A tyrosine sits on a helical face of the flagellar protein FliS from Sulfobacillus, beside a patch of leucines bordered by charged side chains. That face was the site for this series of nanobody variants. Every structure here was computed, and every gain, loss or tie was an estimate rather than a measurement.

Target sequence: MRRGNIFMDMDASLSAYQQSQVLSDNPDYLGRELYRAVYRDLLSMKSALEQQKWDQLVNQGTHAQWIISALHDVADTSTRAGQDFKTLHRGLWEYLNDIMRRHDSKTLEEVTQVVVDLIHQLDQRLSVSDNRQVAGLGWSG

Starting nanobody: QLQLVESGGGLVQAGGSMRLSCAASRNTLSFTVGWHRQAPGKQRELVAKILLLDTDYADSVKGRFTISRDNTKNTVYLQMNSLKVEDTAVYYCAAYNLVGEIDYWGQGTQVTVSS

Modelled complex:
Amino acid sequence: MRRGNIFMDMDASLSAYQQSQVLSDNPDYLGRELYRAVYRDLLSMKSALEQQKWDQLVNQGTHAQWIISALHDVADTSTRAGQDFKTLHRGLWEYLNDIMRRHDSKTLEEVTQVVVDLIHQLDQRLSVSDNRQVAGLGWSG
Amino acid sequence: QLQLVESGGGLVQAGGSMRLSCAASRNTLSFTVGWHRQAPGKQRELVAKILLLDTDYADSVKGRFTISRDNTKNTVYLQMNSLKVEDTAVYYCAAYNLVGEIDYWGQGTQVTVSS
Repeated sequence: MRRGNIFMDMDASLSAYQQSQVLSDNPDYLGRELYRAVYRDLLSMKSALEQQKWDQLVNQGTHAQWIISALHDVADTSTRAGQDFKTLHRGLWEYLNDIMRRHDSKTLEEVTQVVVDLIHQLDQRLSVSDNRQVAGLGWSG
Repeated sequence: QLQLVESGGGLVQAGGSMRLSCAASRNTLSFTVGWHRQAPGKQRELVAKILLLDTDYADSVKGRFTISRDNTKNTVYLQMNSLKVEDTAVYYCAAYNLVGEIDYWGQGTQVTVSS
């Protein structure tokens, strides 16, 4: 269970590309870590729904929304892929709102599957890249 | 992995209607799903696409075709109304990855519009 303050670290850092290969300039790696953080939030939200812990549901749901908003805002809308990326994250944000407002466990399951799929797609891209340059996930490249 | 299977094609008279189905092996919410078609002697072309609630259509079918999604059945539909002979084609379902490339294709279903 390793989350850290990934969102604050996303804008770091001139020194990072001199030292760290784990926090490389590869947007696919950063995106995967953000989706992993969202996934952990979704698991906590599932537990909260099952236990009717509404404060936990909202706390984790809004944290997930904050990550999703950051992903939404970096999309490069000059490309069709970037436009679709923005649309996807807007939709995910709205679904998170529905889960928190309506306690909708079905929607939570669907959003969880979407996030798992996104992590998987990034895993595939990262395993192929192996330090090669690859296009980002609808991010400005 | 994602598997796509089209169904619902067949023979229909001009002016008629038909609904195609694209059944997915799992949830497709993370994908843009598109219907493509390939008429005899022509290149495959995008007809309609859907991502969550957003839809887009080729000019040649706008107003006549409607794409929709039923997430409970992992199925994307193409409702085709006011069919014309020029709509005759093999129709393929496709799913786009996060960089806008097509990762998955169905096997296609034939639609034949007779005059």

Numbering runs sequentially along each chain, not by an antibody scheme. All mutations were in the nanobody, and each variant was built on and compared with the current lead, initially the starting sequence.

## Variant 1: R26D, L51K, L98F

With R26D, L51K and L98F, the modelled interface deteriorated sharply. In the lead, R26 in CDR1 formed a salt bridge with target D117, L51 in CDR2 lay against target D84 and T87, and L98 in CDR3 met target L118, Q121 and L137. The variant could not be placed reliably. An aspartate facing D117 was plausibly repelled, but any of the mutations could have contributed.

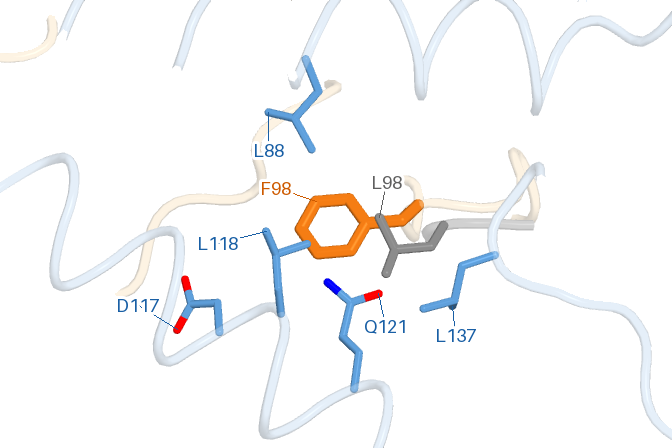
L98F laid onto the lead's pose near target L88, D117, L118, Q121 and L137, with the old side chain gray, the new one orange and the target blue. In every panel, a dashed line is a polar contact in that particular model; the discussion ignores those that don't recur across predictions.

## Variant 2: L52R, D54T

The CDR2 pair L52R and D54T made the modelled interface much worse. L52 had nestled against target L88, G91 and Y95, while D54 touched target T87. No dependable pose emerged, perhaps because a charged arginine suited that largely nonpolar patch poorly.

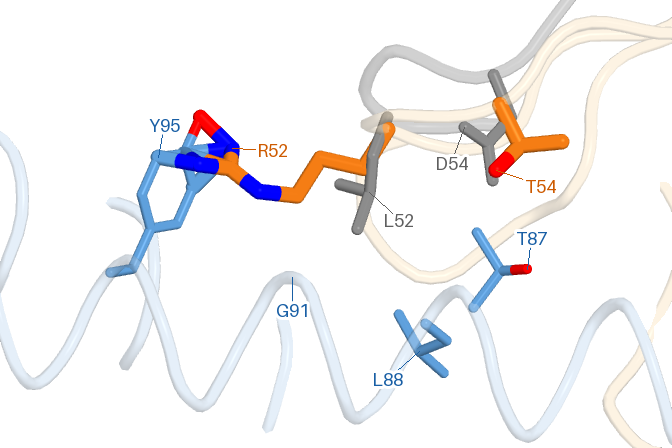
L52R and D54T beside target T87, L88, G91 and Y95.

## Variant 3: T32R, L52N

Combining T32R with L52N caused a large deterioration in the modelled interface. The small T32 in CDR1 had hydrogen-bonded to target D84. Arginine may have been too long for that spot, and asparagine too polar for the patch around target L88, though the new contacts were too uncertain to tell.

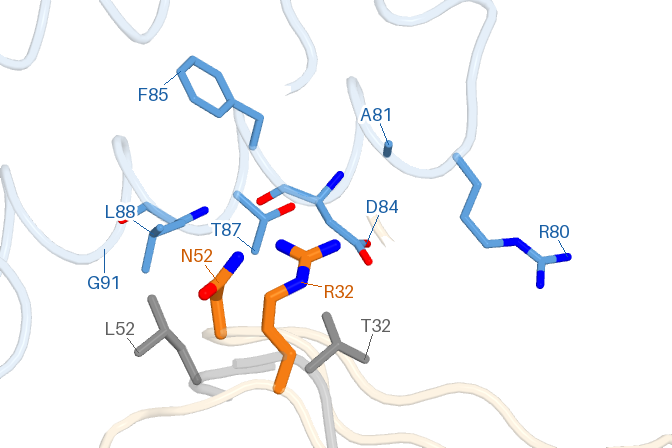
L52N and T32R overlaid on the lead's pose, with target residues including D84, T87, L88 and G91.

## Variant 4: L29G, L52P

After L29G and L52P, the modelled interface deteriorated severely, leaving no credible pose. Glycine removed the CDR1 side chain that had rested on target E110 and V114. Proline constrains the backbone and may have distorted CDR2 where it met target Y95.

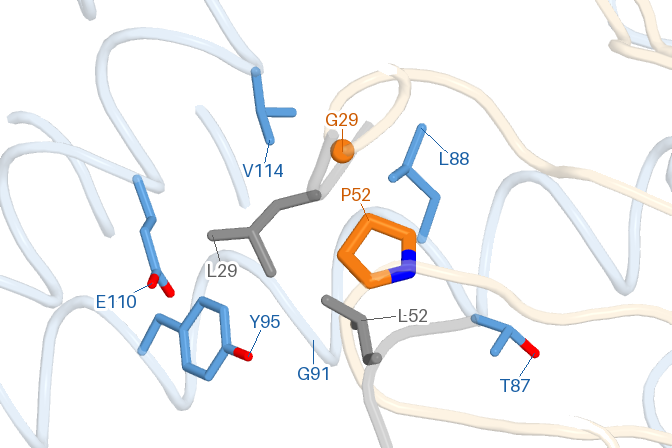
L52P and L29G with target L88, G91, Y95, E110 and V114.

## Variant 5: F31L, L51R

F31L with L51R worsened the modelled interface. F31 in CDR1 had only grazed target D117 and Q121, whereas L51 sat against target D84 and T87. An arginine might seem a natural partner for D84, but the variant gave no trustworthy pose to support such a pairing.

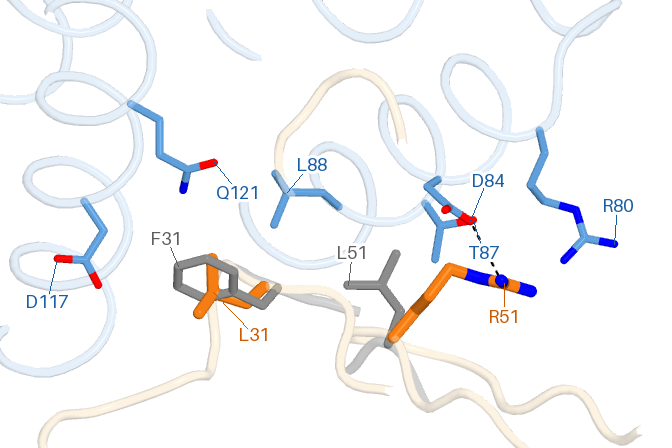
L51R and F31L near target D84, T87, D117 and Q121.

## Variant 6: S30H

On its own, S30H made the modelled interface deteriorate. The CDR1 serine had been tucked against target V114, and with histidine the nanobody's placement became uncertain. The likely reading was that this spot had little room for a ring.

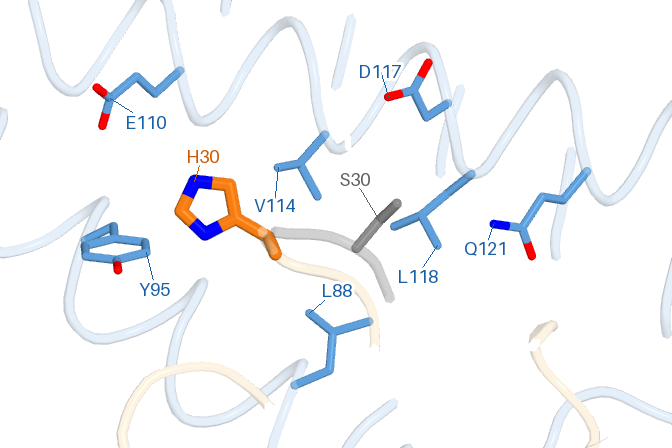
S30H among target residues including V114, D117, L118 and Q121.

## Variant 7: L52E, L98H

A steep decline in the modelled interface followed L52E and L98H. Both leucines had touched nonpolar groups, L52 around target L88 and Y95, and L98 around target L118. Burying a glutamate is usually costly, but without a reliable pose its share could not be separated from the histidine's.

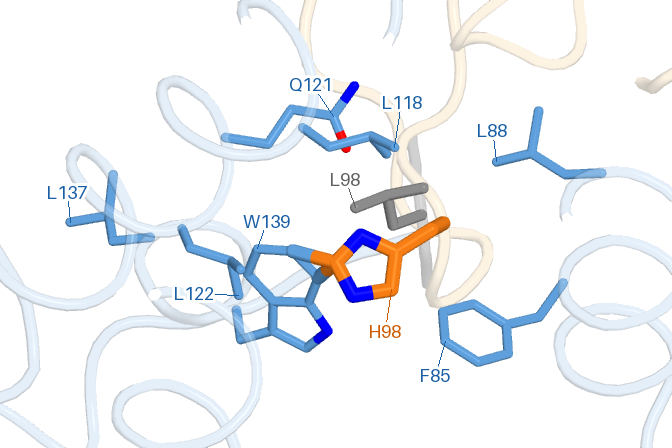
L98H near target F85, L88, L118, Q121 and L122.

## Variant 8: S30T, F31I, L98R

S30T, F31I and L98R together left the modelled interface far poorer. They put branched side chains where CDR1 had approached target V114 and D117, and a charge where CDR3 had met target L118. No clear binding geometry remained, and the loss could not be assigned to one mutation.

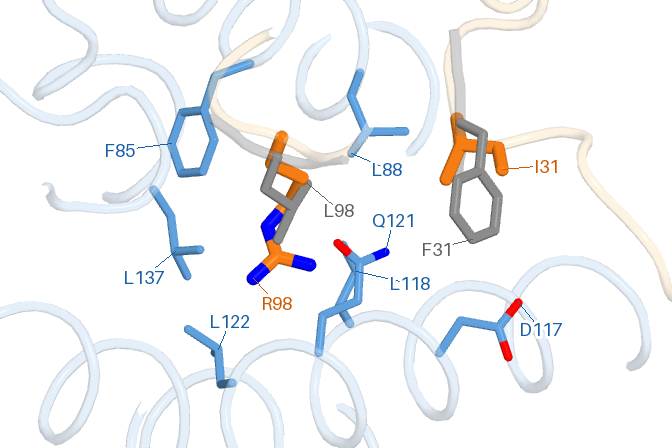
L98R and F31I superimposed on the lead's pose, near target F85, L88, D117, L118 and Q121.

## Variant 9: L98M

L98M left the modelled interface essentially unchanged. Methionine kept the contacts with target L118 and Q121 and touched L122 in place of L137. The backbone hydrogen bond to target Q121 disappeared, while nanobody Y96 reached target R80. It looked like an even trade between similar side chains, and the starting design remained the current lead.

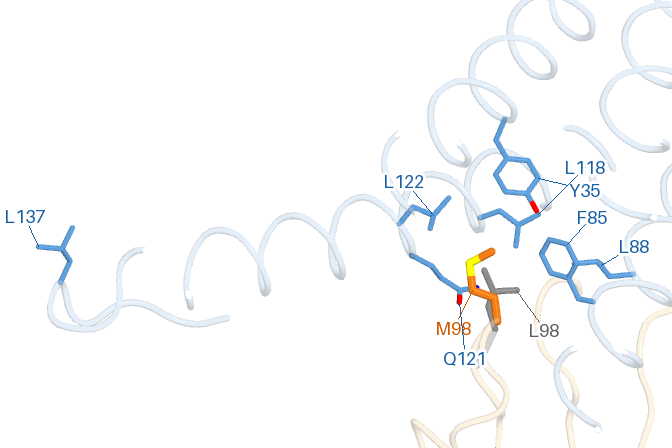
L98M with target residues including L118, Q121, L122 and L137.

## Variant 10: L53R

With L53R, the modelled interface improved greatly. This CDR2 leucine had made no consistent contact, but arginine lay against target Y95 and formed a salt bridge with target D98. Its length and terminal charge apparently suited an aromatic ring with an acid just beyond it. Nanobody S30 also gained a hydrogen bond to target Q121, and L52 reached target L92. This variant became the current lead.

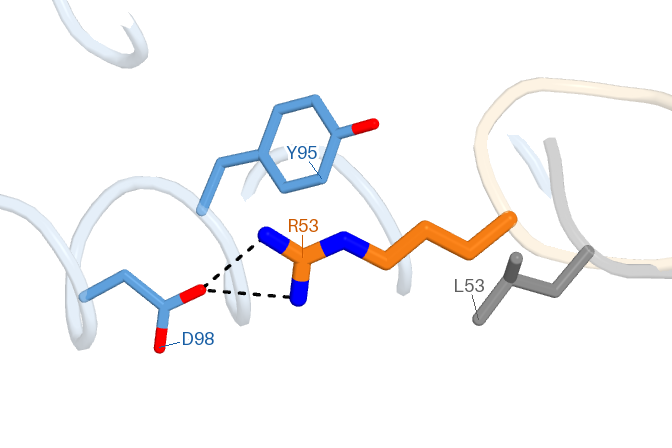
L53R beside target Y95 and D98.

## Variant 11: N27E, L51M, R53I

The modelled interface deteriorated heavily under N27E, L51M and R53I. N27 in CDR1 had touched target Q113, and L51 had covered target D84, T87 and L88. Isoleucine could not preserve the salt bridge to target D98, a plausible part of the loss, although the pose was too uncertain to check the other changes.

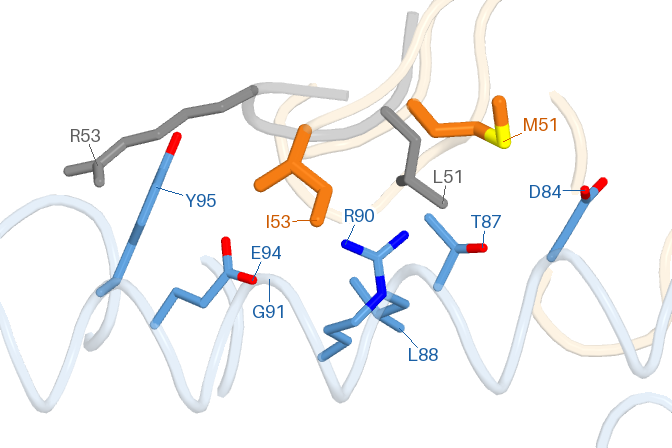
R53I and L51M near target D84, T87, L88 and Y95.

## Variant 12: L52Q, R53H, L98D

Introducing L52Q, R53H and L98D badly degraded the modelled interface, and no convincing pose survived. Polar groups replaced leucines that had both touched target L88, with L52 also on target L92 and L98 on target L118. Histidine, shorter and mostly neutral, was probably a poor substitute opposite target D98.

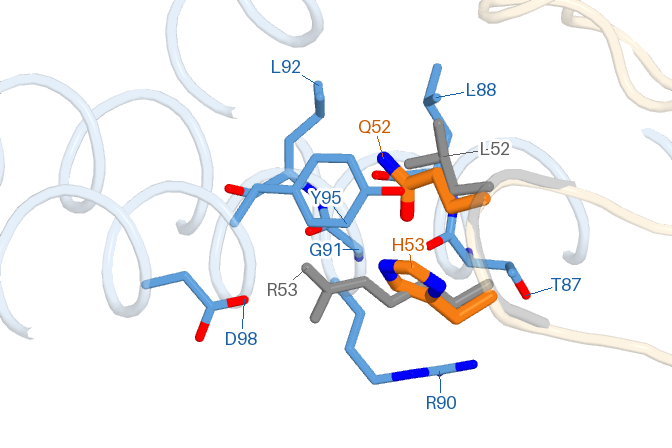
L52Q and R53H placed on the lead's pose, with target L88, G91, L92, Y95 and D98.

## Variant 13: R26S

R26S alone caused the modelled interface to deteriorate. The salt bridge to target D117 vanished, and serine found no lasting partner. The nanobody shifted, bringing its L98 against target Q121 but breaking the hydrogen bonds from S30 to target D117 and Q121. This suggested that the arginine helped hold CDR1 in position.

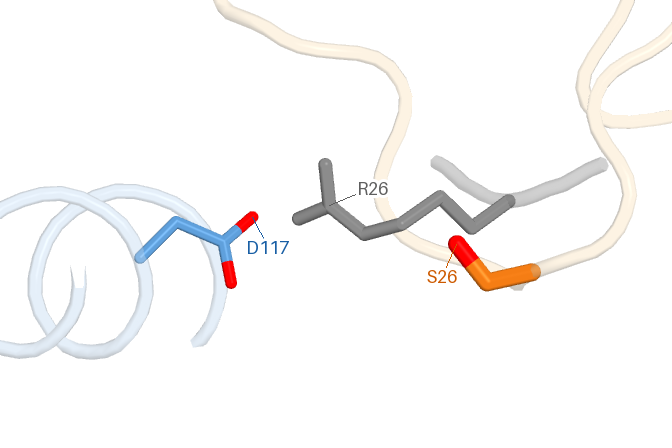
R26S opposite target D117.

## Variant 14: V99W, D103T

V99W and D103T, both in CDR3, improved the modelled interface. Valine had only brushed target A81 and R125. The larger tryptophan contacted target D28, Q121, L122 and R125 and hydrogen-bonded to D28, while nanobody F31 and L98 gained contacts with target Q121 and L122, respectively. Position 103 had no stable contact before or after, but that did not establish tryptophan as the cause. Both mutations entered the current lead.

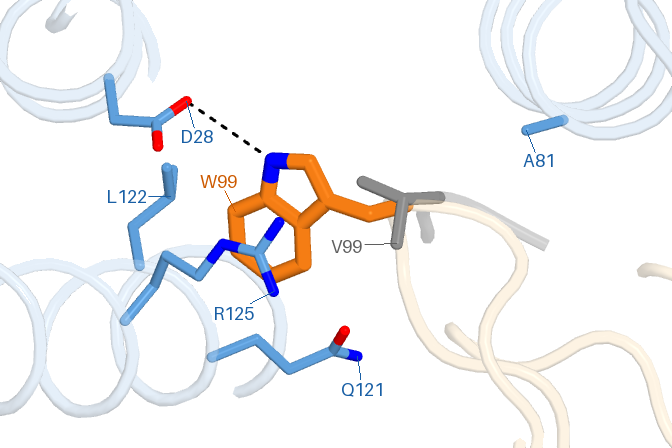
V99W among target D28, A81, Q121, L122 and R125.

## Variant 15: L98R, W99V, G100T

When L98R, W99V and G100T were made together, the modelled interface improved. L98 had touched target F85, L118 and L122, with a backbone hydrogen bond to Q121. Arginine instead lay along target F85 and L88 and formed a salt bridge with D84, so its stem apparently supplied packing while its tip found a countercharge. V99 gave up target D28 but kept Q121 and L122 and made a backbone hydrogen bond to R125. Position 100 stayed marginal, skimming target R125 instead of A81.

Elsewhere, framework N71 gained a hydrogen bond to target E110, and nanobody Y96 engaged target R80 and the A81 backbone. Nanobody K49 lost its salt bridge to target D84, and S30 and F31 lost contact with target L118 and Q121, respectively. L98R had also been in variant 8, so its value may have depended on its surroundings. All three mutations were carried into the current lead.

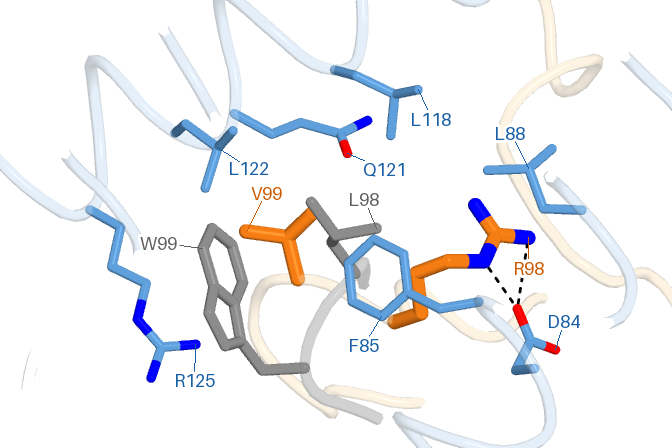
L98R and W99V with target D84, F85, L88, L118, Q121, L122 and R125.

## Variant 16: T103D

The reversion T103D made the modelled interface deteriorate dramatically. Either residue at this CDR3 position hardly reached target R80, so local contacts did not explain the result. Farther away, nanobody S30 lost its packing against target V114 and D117, and N71 lost its bond to target E110, although N97 gained one to target Q121. The effect may have been indirect, and it hinted that D103T had mattered in variant 14.

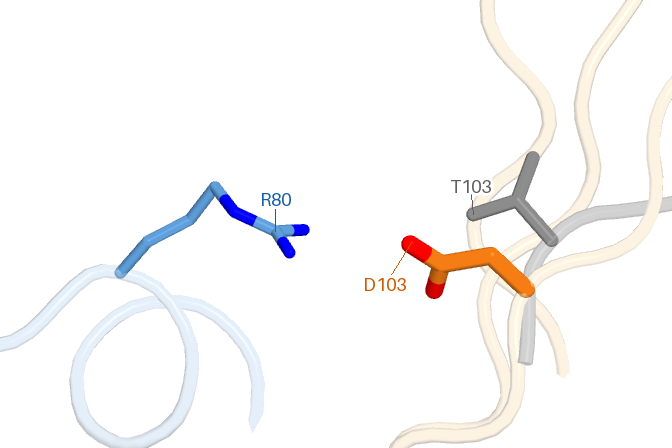
T103D near target R80.

## What the predictions favored

Variant 15 was the best design, with a confidently modelled interface far better than the starting one. Its net mutations were L53R, L98R, G100T and D103T.

Final nanobody: QLQLVESGGGLVQAGGSMRLSCAASRNTLSFTVGWHRQAPGKQRELVAKILLRDTDYADSVKGRFTISRDNTKNTVYLQMNSLKVEDTAVYYCAAYNRVTEITYWGQGTQVTVSS

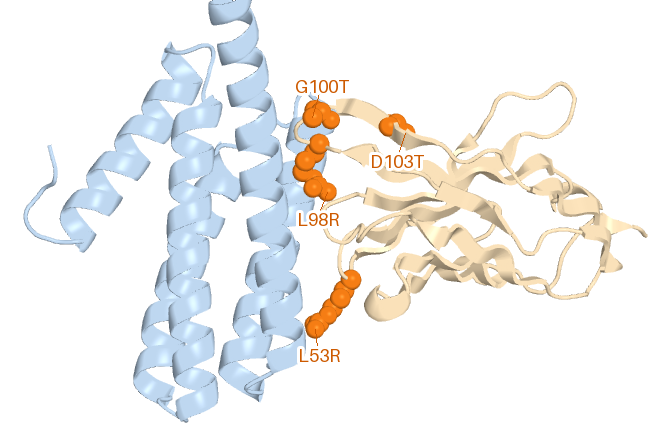
The final complex, with the target pale blue, the nanobody pale orange and side chains that differ from the start as orange spheres.

The predictions favored a nonpolar center ringed by arginines paired with target acids. Nanobody L51 and L52 covered the target patch from T87 to Y95, while R26, R53 and R98 met target D117, D98 and D84, respectively. Single mutations supported arginine at 26 and 53, a small serine at 30, and threonine over aspartate at 103. Position 98 accepted leucine or methionine, and arginine in the final loop, where nanobody Y96 and V99 added packing and hydrogen bonds.

The models argued against removing the salt bridges at 26 or 53, crowding position 30, or restoring the acid at 103. Every variant that replaced L51 or L52 also fared worse, always alongside other mutations, so the predictions leaned toward keeping both leucines and avoiding charged, polar or proline residues at 52.